The target is a putative carbohydrate esterase 4 from an unclassified member of the Caudoviricetes, and the sequence shown may be one domain of it.

Target sequence: MKDGAFNNSVQAEIEAAKLRELYDRLDDEVTPYEMEVKRVAKCIRLVTISCDESNKDYFSTLLYGYKS
Starting nanobody, with residues numbered sequentially along the chain: DVQLVESGGGLVQPGGSLRLSCAASGRVTRGTIFGWFRQAPGKEREFVVAIWPRIRYTDAVSLEGRFTISRDNAKNTVYLQINSLRPEDTAVYYCASANGRLVDNPYDEDEYDYWGQGTLVTVSS

Co-folded model of the target and the binder:
Amino acid sequence: MKDGAFNNSVQAEIEAAKLRELYDRLDDEVTPYEMEVKRVAKCIRLVTISCDESNKDYFSTLLYGYKS
Amino acid sequence: DVQLVESGGGLVQPGGSLRLSCAASGRVTRGTIFGWFRQAPGKEREFVVAIWPRIRYTDAVSLEGRFTISRDNAKNTVYLQINSLRPEDTAVYYCASANGRLVDNPYDEDEYDYWGQGTLVTVSS
Repeated sequence: MKDGAFNNSVQAEIEAAKLRELYDRLDDEVTPYEMEVKRVAKCIRLVTISCDESNKDYFSTLLYGYKS
Repeated sequence: DVQLVESGGGLVQPGGSLRLSCAASGRVTRGTIFGWFRQAPGKEREFVVAIWPRIRYTDAVSLEGRFTISRDNAKNTVYLQINSLRPEDTAVYYCASANGRLVDNPYDEDEYDYWGQGTLVTVSS
């Protein structure tokens, strides 16, 4: 499987201060995903989680819990 | 201890592409983050990109999508693909790593414990 093979993604702007909580939540996550963290401002990160379509609602709910 | 050795630098023409390699040895773990930084003459060293197992770290302010990081776990090697090379990309490129803990600010060079010697990329003008 090539990198970036997932067919769905969810995004949220998240304060940098909240990222540690998000990483800790995902540390033992068994559901397959890939993640990009883009610095768009000093304290704001654009977080993208890529996943299979069947897992989109799961990761959307998870990620929006950290939304700024 | 982690040892990092960069290679692949050289003299290239504007508009070209180059792939840098960073061979890692020693105590590399699942939690090891790798980053690429660069330092142009007379400038401070700056963040380029970084990678952790499921996370890629990028920066909208300093990048135009021309820099791509990848990791080959079987070879313990990290790559930096540089496309559409410009004279301002002339710099020494450094590979860096941090072990054993979550890195809160991968954009800050002070968060990285181990550094390679650097490989020089010169883009002719």

Every structure and every binding effect described here is computed, not measured, so experiments could tell a different story.

The first round is T58R, in the nanobody's CDR2. Thr58 hydrogen-bonds to the target's Glu36 and packs against it, while its backbone pairs with the backbones of target residues Val37 and Arg39. Consider T58R, which is predicted to worsen binding by a wide margin. The reference stays as it was. With Arg58, the model no longer settles on a trustworthy arrangement. A positive charge ought to suit Glu36, so the much larger side chain is the likelier problem.

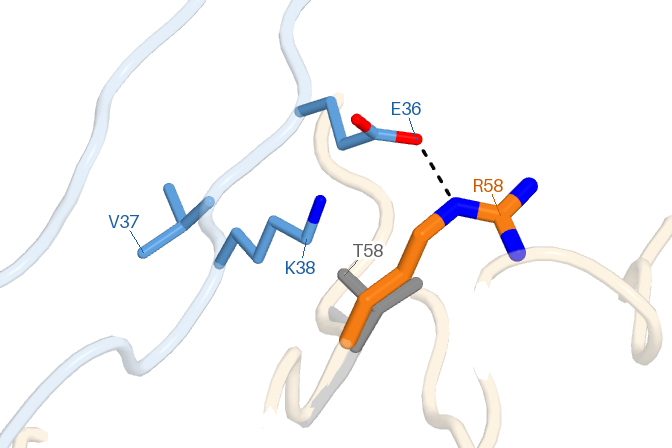
T58R, with the old side chain in gray, the new one in orange and the target's Glu36, Val37 and Lys38 in blue. The close-ups each come from a single predicted structure, whose polar contacts are dashed; the text goes by what most predictions agree on, which may be fewer bonds.

Next comes D59Q, one residue along in CDR2. Asp59 packs on the target's Arg39 and forms a salt bridge with it. Annotation for D59Q: affinity-reducing, by prediction, and clearly so. Asp59 is kept. Gln59 still manages a hydrogen bond to Arg39, but it is neutral, so the salt bridge is gone. Losing that charge pairing is the probable cost.

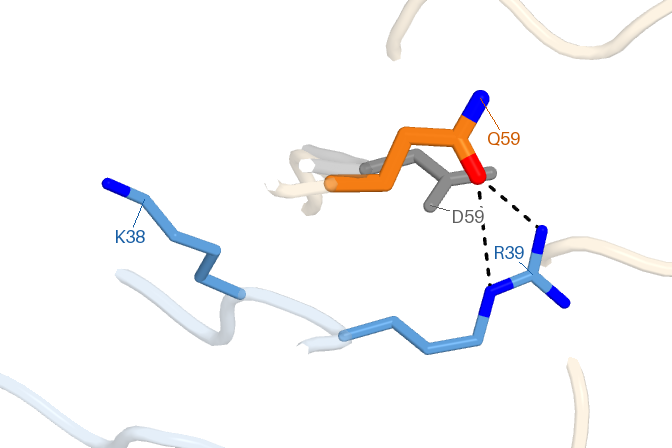
D59Q beside the target's Lys38 and Arg39.

The third round is I55L, also in CDR2. Ile55 is a greasy contact point, packing on Tyr23, Met35 and Val37 of the target. With I55L, predicted binding weakens greatly, and the reference does not change. The model finds no dependable placement for the leucine version. Leucine is just as hydrophobic and has the same number of atoms, but it branches at a different point, so this pocket may be sensitive to side-chain shape.

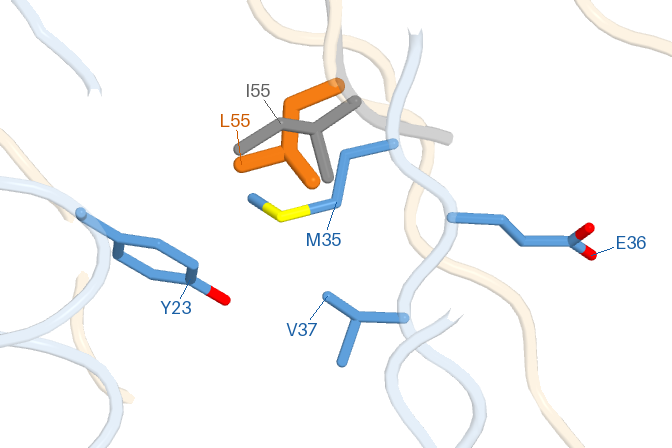
I55L near the target's Tyr23, Met35, Glu36 and Val37.

Now R54G, the neighboring CDR2 position. Arg54 uses its side chain to hydrogen-bond to the backbone of the target's Glu29, packs on Tyr33, and pairs backbone to backbone with Met35. R54G probably improves binding, according to the model, and by a clear step. It becomes the new reference. Gly54 keeps only the backbone pairing with Met35, and the binder's Ile55 no longer packs on Val37. Fewer contacts with a better prediction is a puzzle the contact list doesn't solve; perhaps the long arginine cost more than it gave.

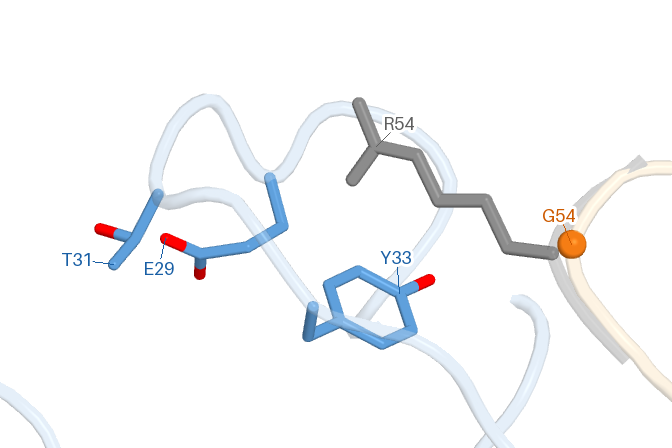
R54G near the target's Glu29, Thr31 and Tyr33.

The same position is swapped again, this time as G54S. The reference glycine has no side chain and offers just its backbone hydrogen bond to the target's Met35. Consider G54S, which is predicted to worsen binding severely. Gly54 stays. Ser54 makes only glancing contact with Tyr33 and Met35, and the backbone hydrogen bond disappears, although Ile55 regains its packing on Val37. Even a small side chain may disturb the way the loop sits here.

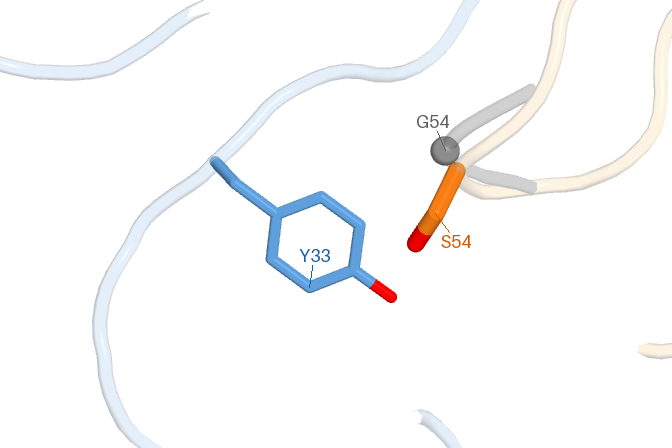
G54S near the target's Tyr33.

R56Y moves to the middle of CDR2. Arg56 pairs through its backbone with the target's Met35 and Val37, with no steady side-chain contact listed. Annotation for R56Y: strongly affinity-reducing, again as a prediction. Arg56 remains in the reference. The backbone pairing survives, and Tyr56 adds packing on Glu34 and Glu36, so the contacts alone don't explain the drop. One possibility is that a positive charge is useful near those two acidic residues.

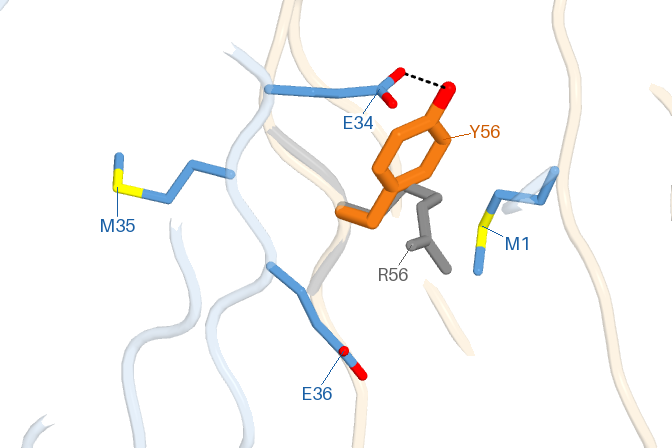
R56Y near the target's Met1, Glu34, Met35 and Glu36.

Y57D is next door, still in CDR2. Tyr57 hydrogen-bonds to the target's Tyr23 and packs on Val37. With Y57D, binding weakens markedly in the prediction, and the reference holds. No reliable pose emerges for Asp57. A short, charged side chain can't replace an aromatic ring against a hydrophobic valine, which is the likely trouble.

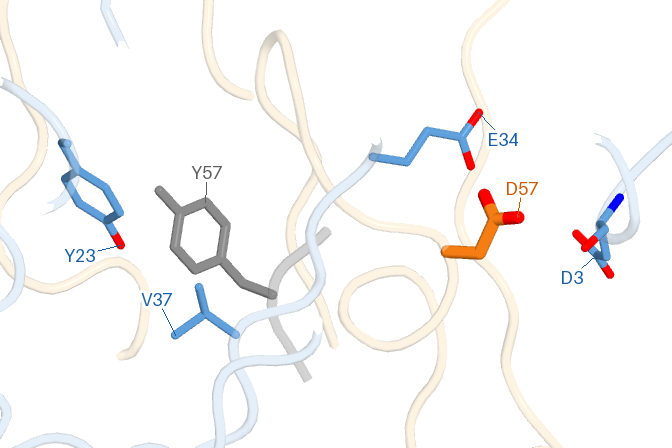
Y57D, laid onto the earlier design's pose, near the target's Asp3, Tyr23, Glu34 and Val37.

The following round returns to position 59 with D59W. In the reference, Asp59 still packs on the target's Arg39 and holds its salt bridge. D59W probably impairs binding, and the predicted loss is large. Asp59 is retained. The model can't place the tryptophan variant with any certainty. Trp59 is bulky and uncharged, so it can't restore the salt bridge with Arg39.

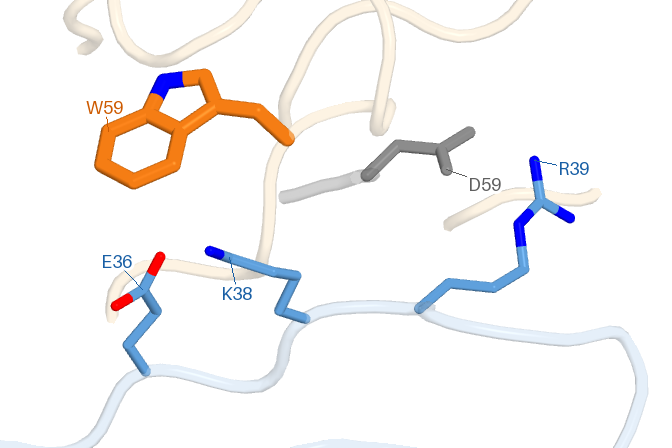
D59W, laid onto the earlier design's pose, near the target's Glu36, Lys38 and Arg39.

D59K tries a third side chain at this position, where the aspartate's negative charge faces the positive charge of the target's Arg39. Consider D59K, which is predicted to worsen binding by a large margin. The reference goes on unchanged. Once more there is no pose to trust. Lysine reverses the charge, so repulsion from Arg39 would plausibly replace attraction.

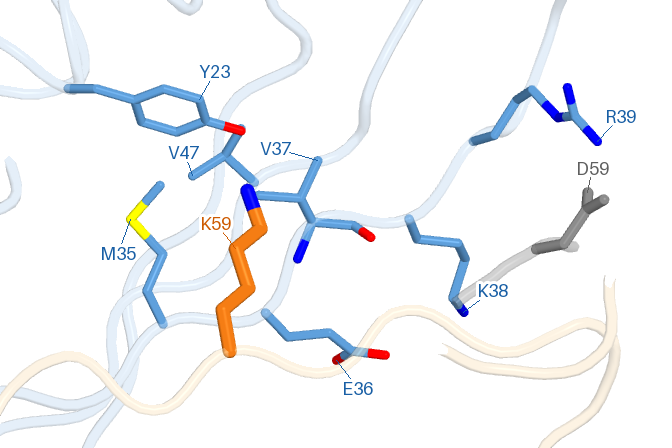
D59K, laid onto the earlier design's pose, near the target's Tyr23, Met35, Glu36, Val37, Lys38, Arg39 and Val47.

Y57I goes back to CDR2's tyrosine, which is still hydrogen-bonded to the target's Tyr23 and packed on Val37. Annotation for Y57I: affinity-reducing in the model, and heavily so. Tyr57 keeps its place. The isoleucine version has no confidently predicted arrangement either. Isoleucine is hydrophobic, which should suit Val37, but it lacks tyrosine's ring and hydroxyl, so greasiness by itself seems not to be enough.

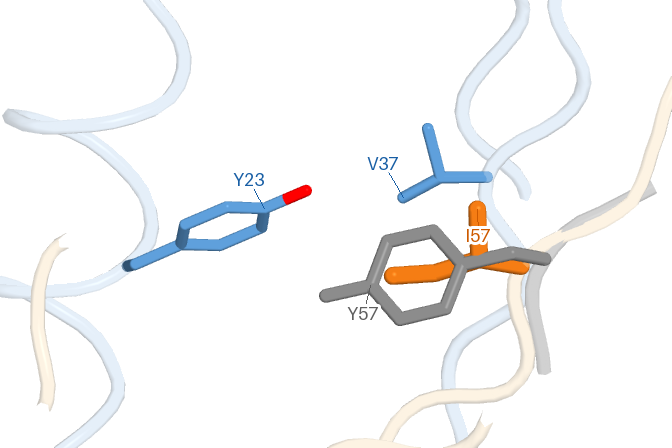
Y57I near the target's Tyr23 and Val37.

P53K sits near the start of CDR2, where Pro53 has no steady contact with the target. With P53K, binding improves in the prediction by a clear step, and Lys53 joins Gly54 in the reference. The lysine doesn't settle against the target either. Around it, the binder's Trp52 now packs on Tyr23, while Gly54 loses its backbone hydrogen bond to Met35. The new tryptophan contact may help, but the link to the swap is indirect.

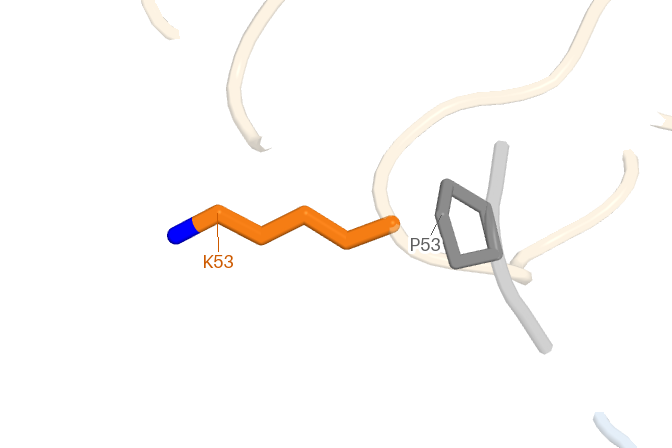
P53K, where no target residue lies close enough to be drawn.

Y107Q shifts attention to CDR3. The side chain of Tyr107 hydrogen-bonds to the backbones of the target's Val37 and Arg39, and it packs on Arg39 and Arg45. Y107Q probably impairs binding, with a large predicted loss. The reference is not replaced. Gln107 packs on Arg39 alone, and a new hydrogen bond from the binder's Asn105 to Arg45 doesn't make up the difference. Glutamine is polar but has no aromatic ring, which likely leaves it a poor stand-in.

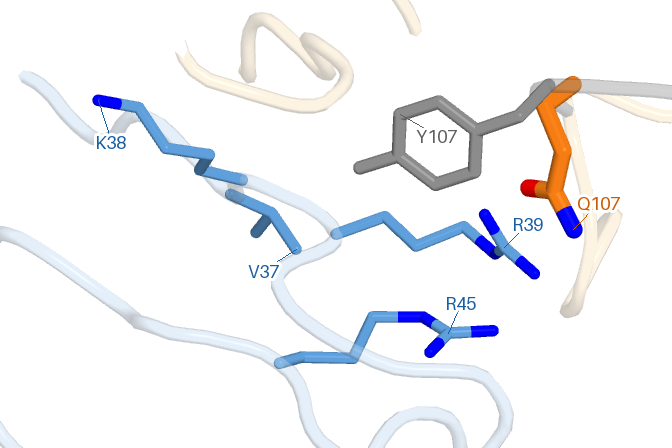
Y107Q near the target's Val37, Lys38, Arg39 and Arg45.

D59W now gets a second hearing, this time with Lys53 in the background. Asp59's job is the same: packing on the target's Arg39 and a salt bridge to it. Consider D59W, which is again predicted to worsen binding, plainly this time rather than drastically. Asp59 survives. Trp59 does pack on Arg39, but the salt bridge is lost. So are Ala60's backbone hydrogen bond with Arg39 and its packing on Val40, along with Tyr107's hydrogen bond to the Arg39 backbone. The tryptophan's bulk may be unsettling its neighbors.

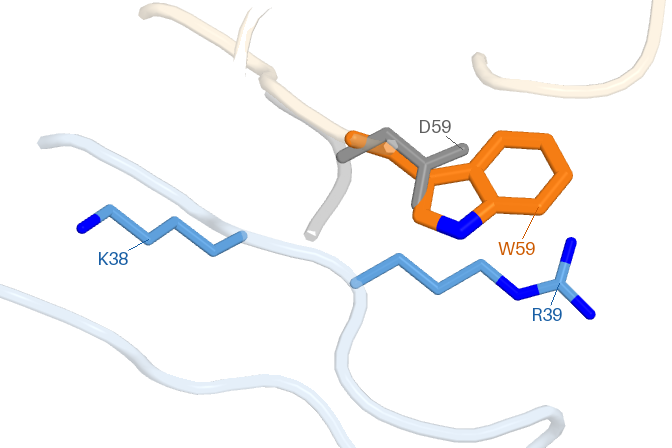
D59W in the later background, near the target's Lys38 and Arg39.

L102A trims a CDR3 side chain. Leu102 packs on the target's Arg20 and Tyr23. Annotation for L102A: affinity-enhancing, by prediction, and clearly so. Ala102 enters the reference. It has no steady contact of its own, but the backbone of the binder's Gly100 now hydrogen-bonds to Arg20. A smaller side chain may let the loop settle closer to that arginine.

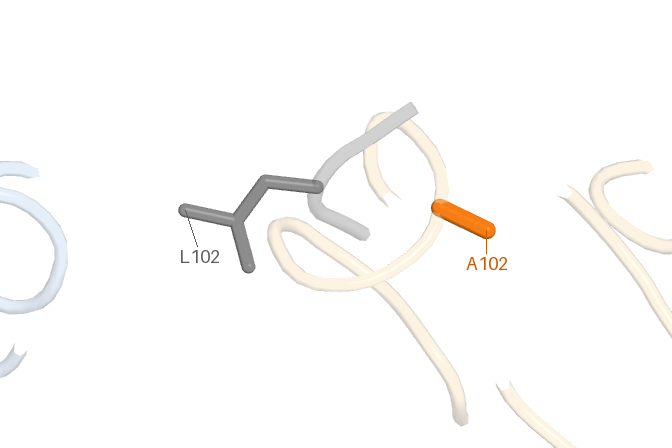
L102A, with the old binder laid onto the new pose and no target residue close enough to be drawn.

N105D stays in CDR3. Asn105 only grazes the target's Arg39 and Arg45. With N105D, predicted binding weakens clearly, and the asparagine is kept. Asp105 does gain a salt bridge with Arg45, as opposite charges would suggest. Meanwhile, Gly100 loses its backbone hydrogen bond to Arg20 and the binder's Val103 stops packing on Tyr23. The new bridge may simply pull the loop away from better contacts.

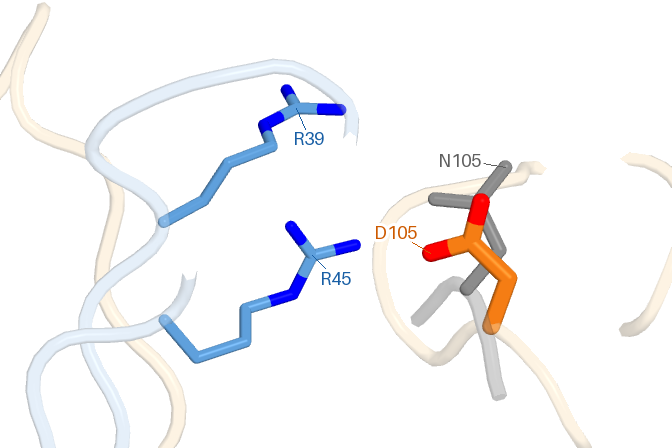
N105D near the target's Arg39 and Arg45.

I55F revisits the isoleucine of CDR2, which packs on the target's Tyr23 and Met35. I55F probably impairs binding, and by a large predicted margin. Ile55 stays put. Phe55 touches Tyr23, Met35 and also Tyr33, so the contacts don't account for the loss. The larger, flat ring may not fit where the compact isoleucine does.

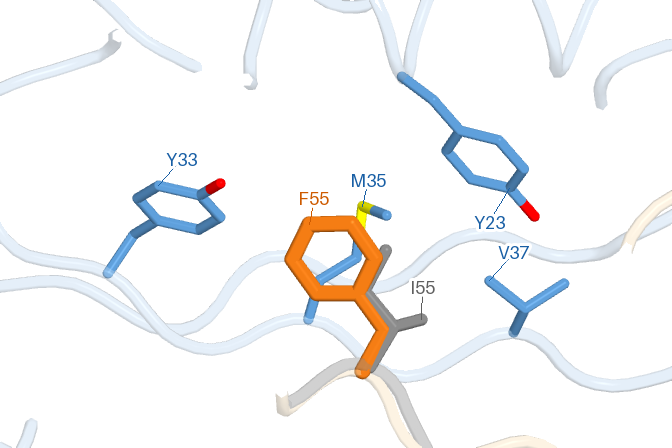
I55F near the target's Tyr23, Tyr33, Met35 and Val37.

That leaves R54G + P53K + L102A as the best design overall, predicted to bind far better than the starting nanobody, with a confidently modelled interface.

Final design: DVQLVESGGGLVQPGGSLRLSCAASGRVTRGTIFGWFRQAPGKEREFVVAIWKGIRYTDAVSLEGRFTISRDNAKNTVYLQINSLRPEDTAVYYCASANGRAVDNPYDEDEYDYWGQGTLVTVSS

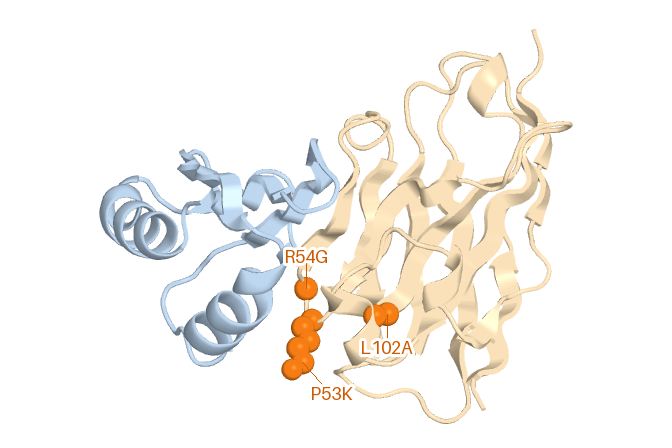
The whole final complex, with the target in pale blue, the binder in pale orange, and the side chains that differ from the start as orange spheres.

What does this target want from a binder? The predictions favor a CDR2 that runs along the target's strand from Met35 to Val40, pairing backbone to backbone through Arg56, Thr58 and Ala60. Along that stretch, position 55 wants isoleucine itself, since both leucine and phenylalanine fare much worse. Position 57 wants tyrosine, for its ring and its hydrogen bond to the target's Tyr23. Position 58 favors a small side chain that can hydrogen-bond to Glu36, though only arginine was tried against it. Position 59 wants the negative charge of aspartate facing Arg39; neutral, bulky and positive replacements all lose ground. Arginine is preferred to tyrosine at 56, for reasons that remain unclear.

In CDR3, Tyr107 looks like an anchor, combining aromatic packing with hydrogen bonds to the strand's backbone. Asp104 forms a salt bridge with the target's Arg20 and seems worth keeping, though no swap tested it.

Contacts are not everything, however. Glycine at 54, lysine at 53 and alanine at 102 are all favored without a steady side-chain contact of their own. The predictions advise against adding a side chain back at 54, or chasing a salt bridge to Arg45 from position 105 at the expense of the contacts around Arg20 and Tyr23.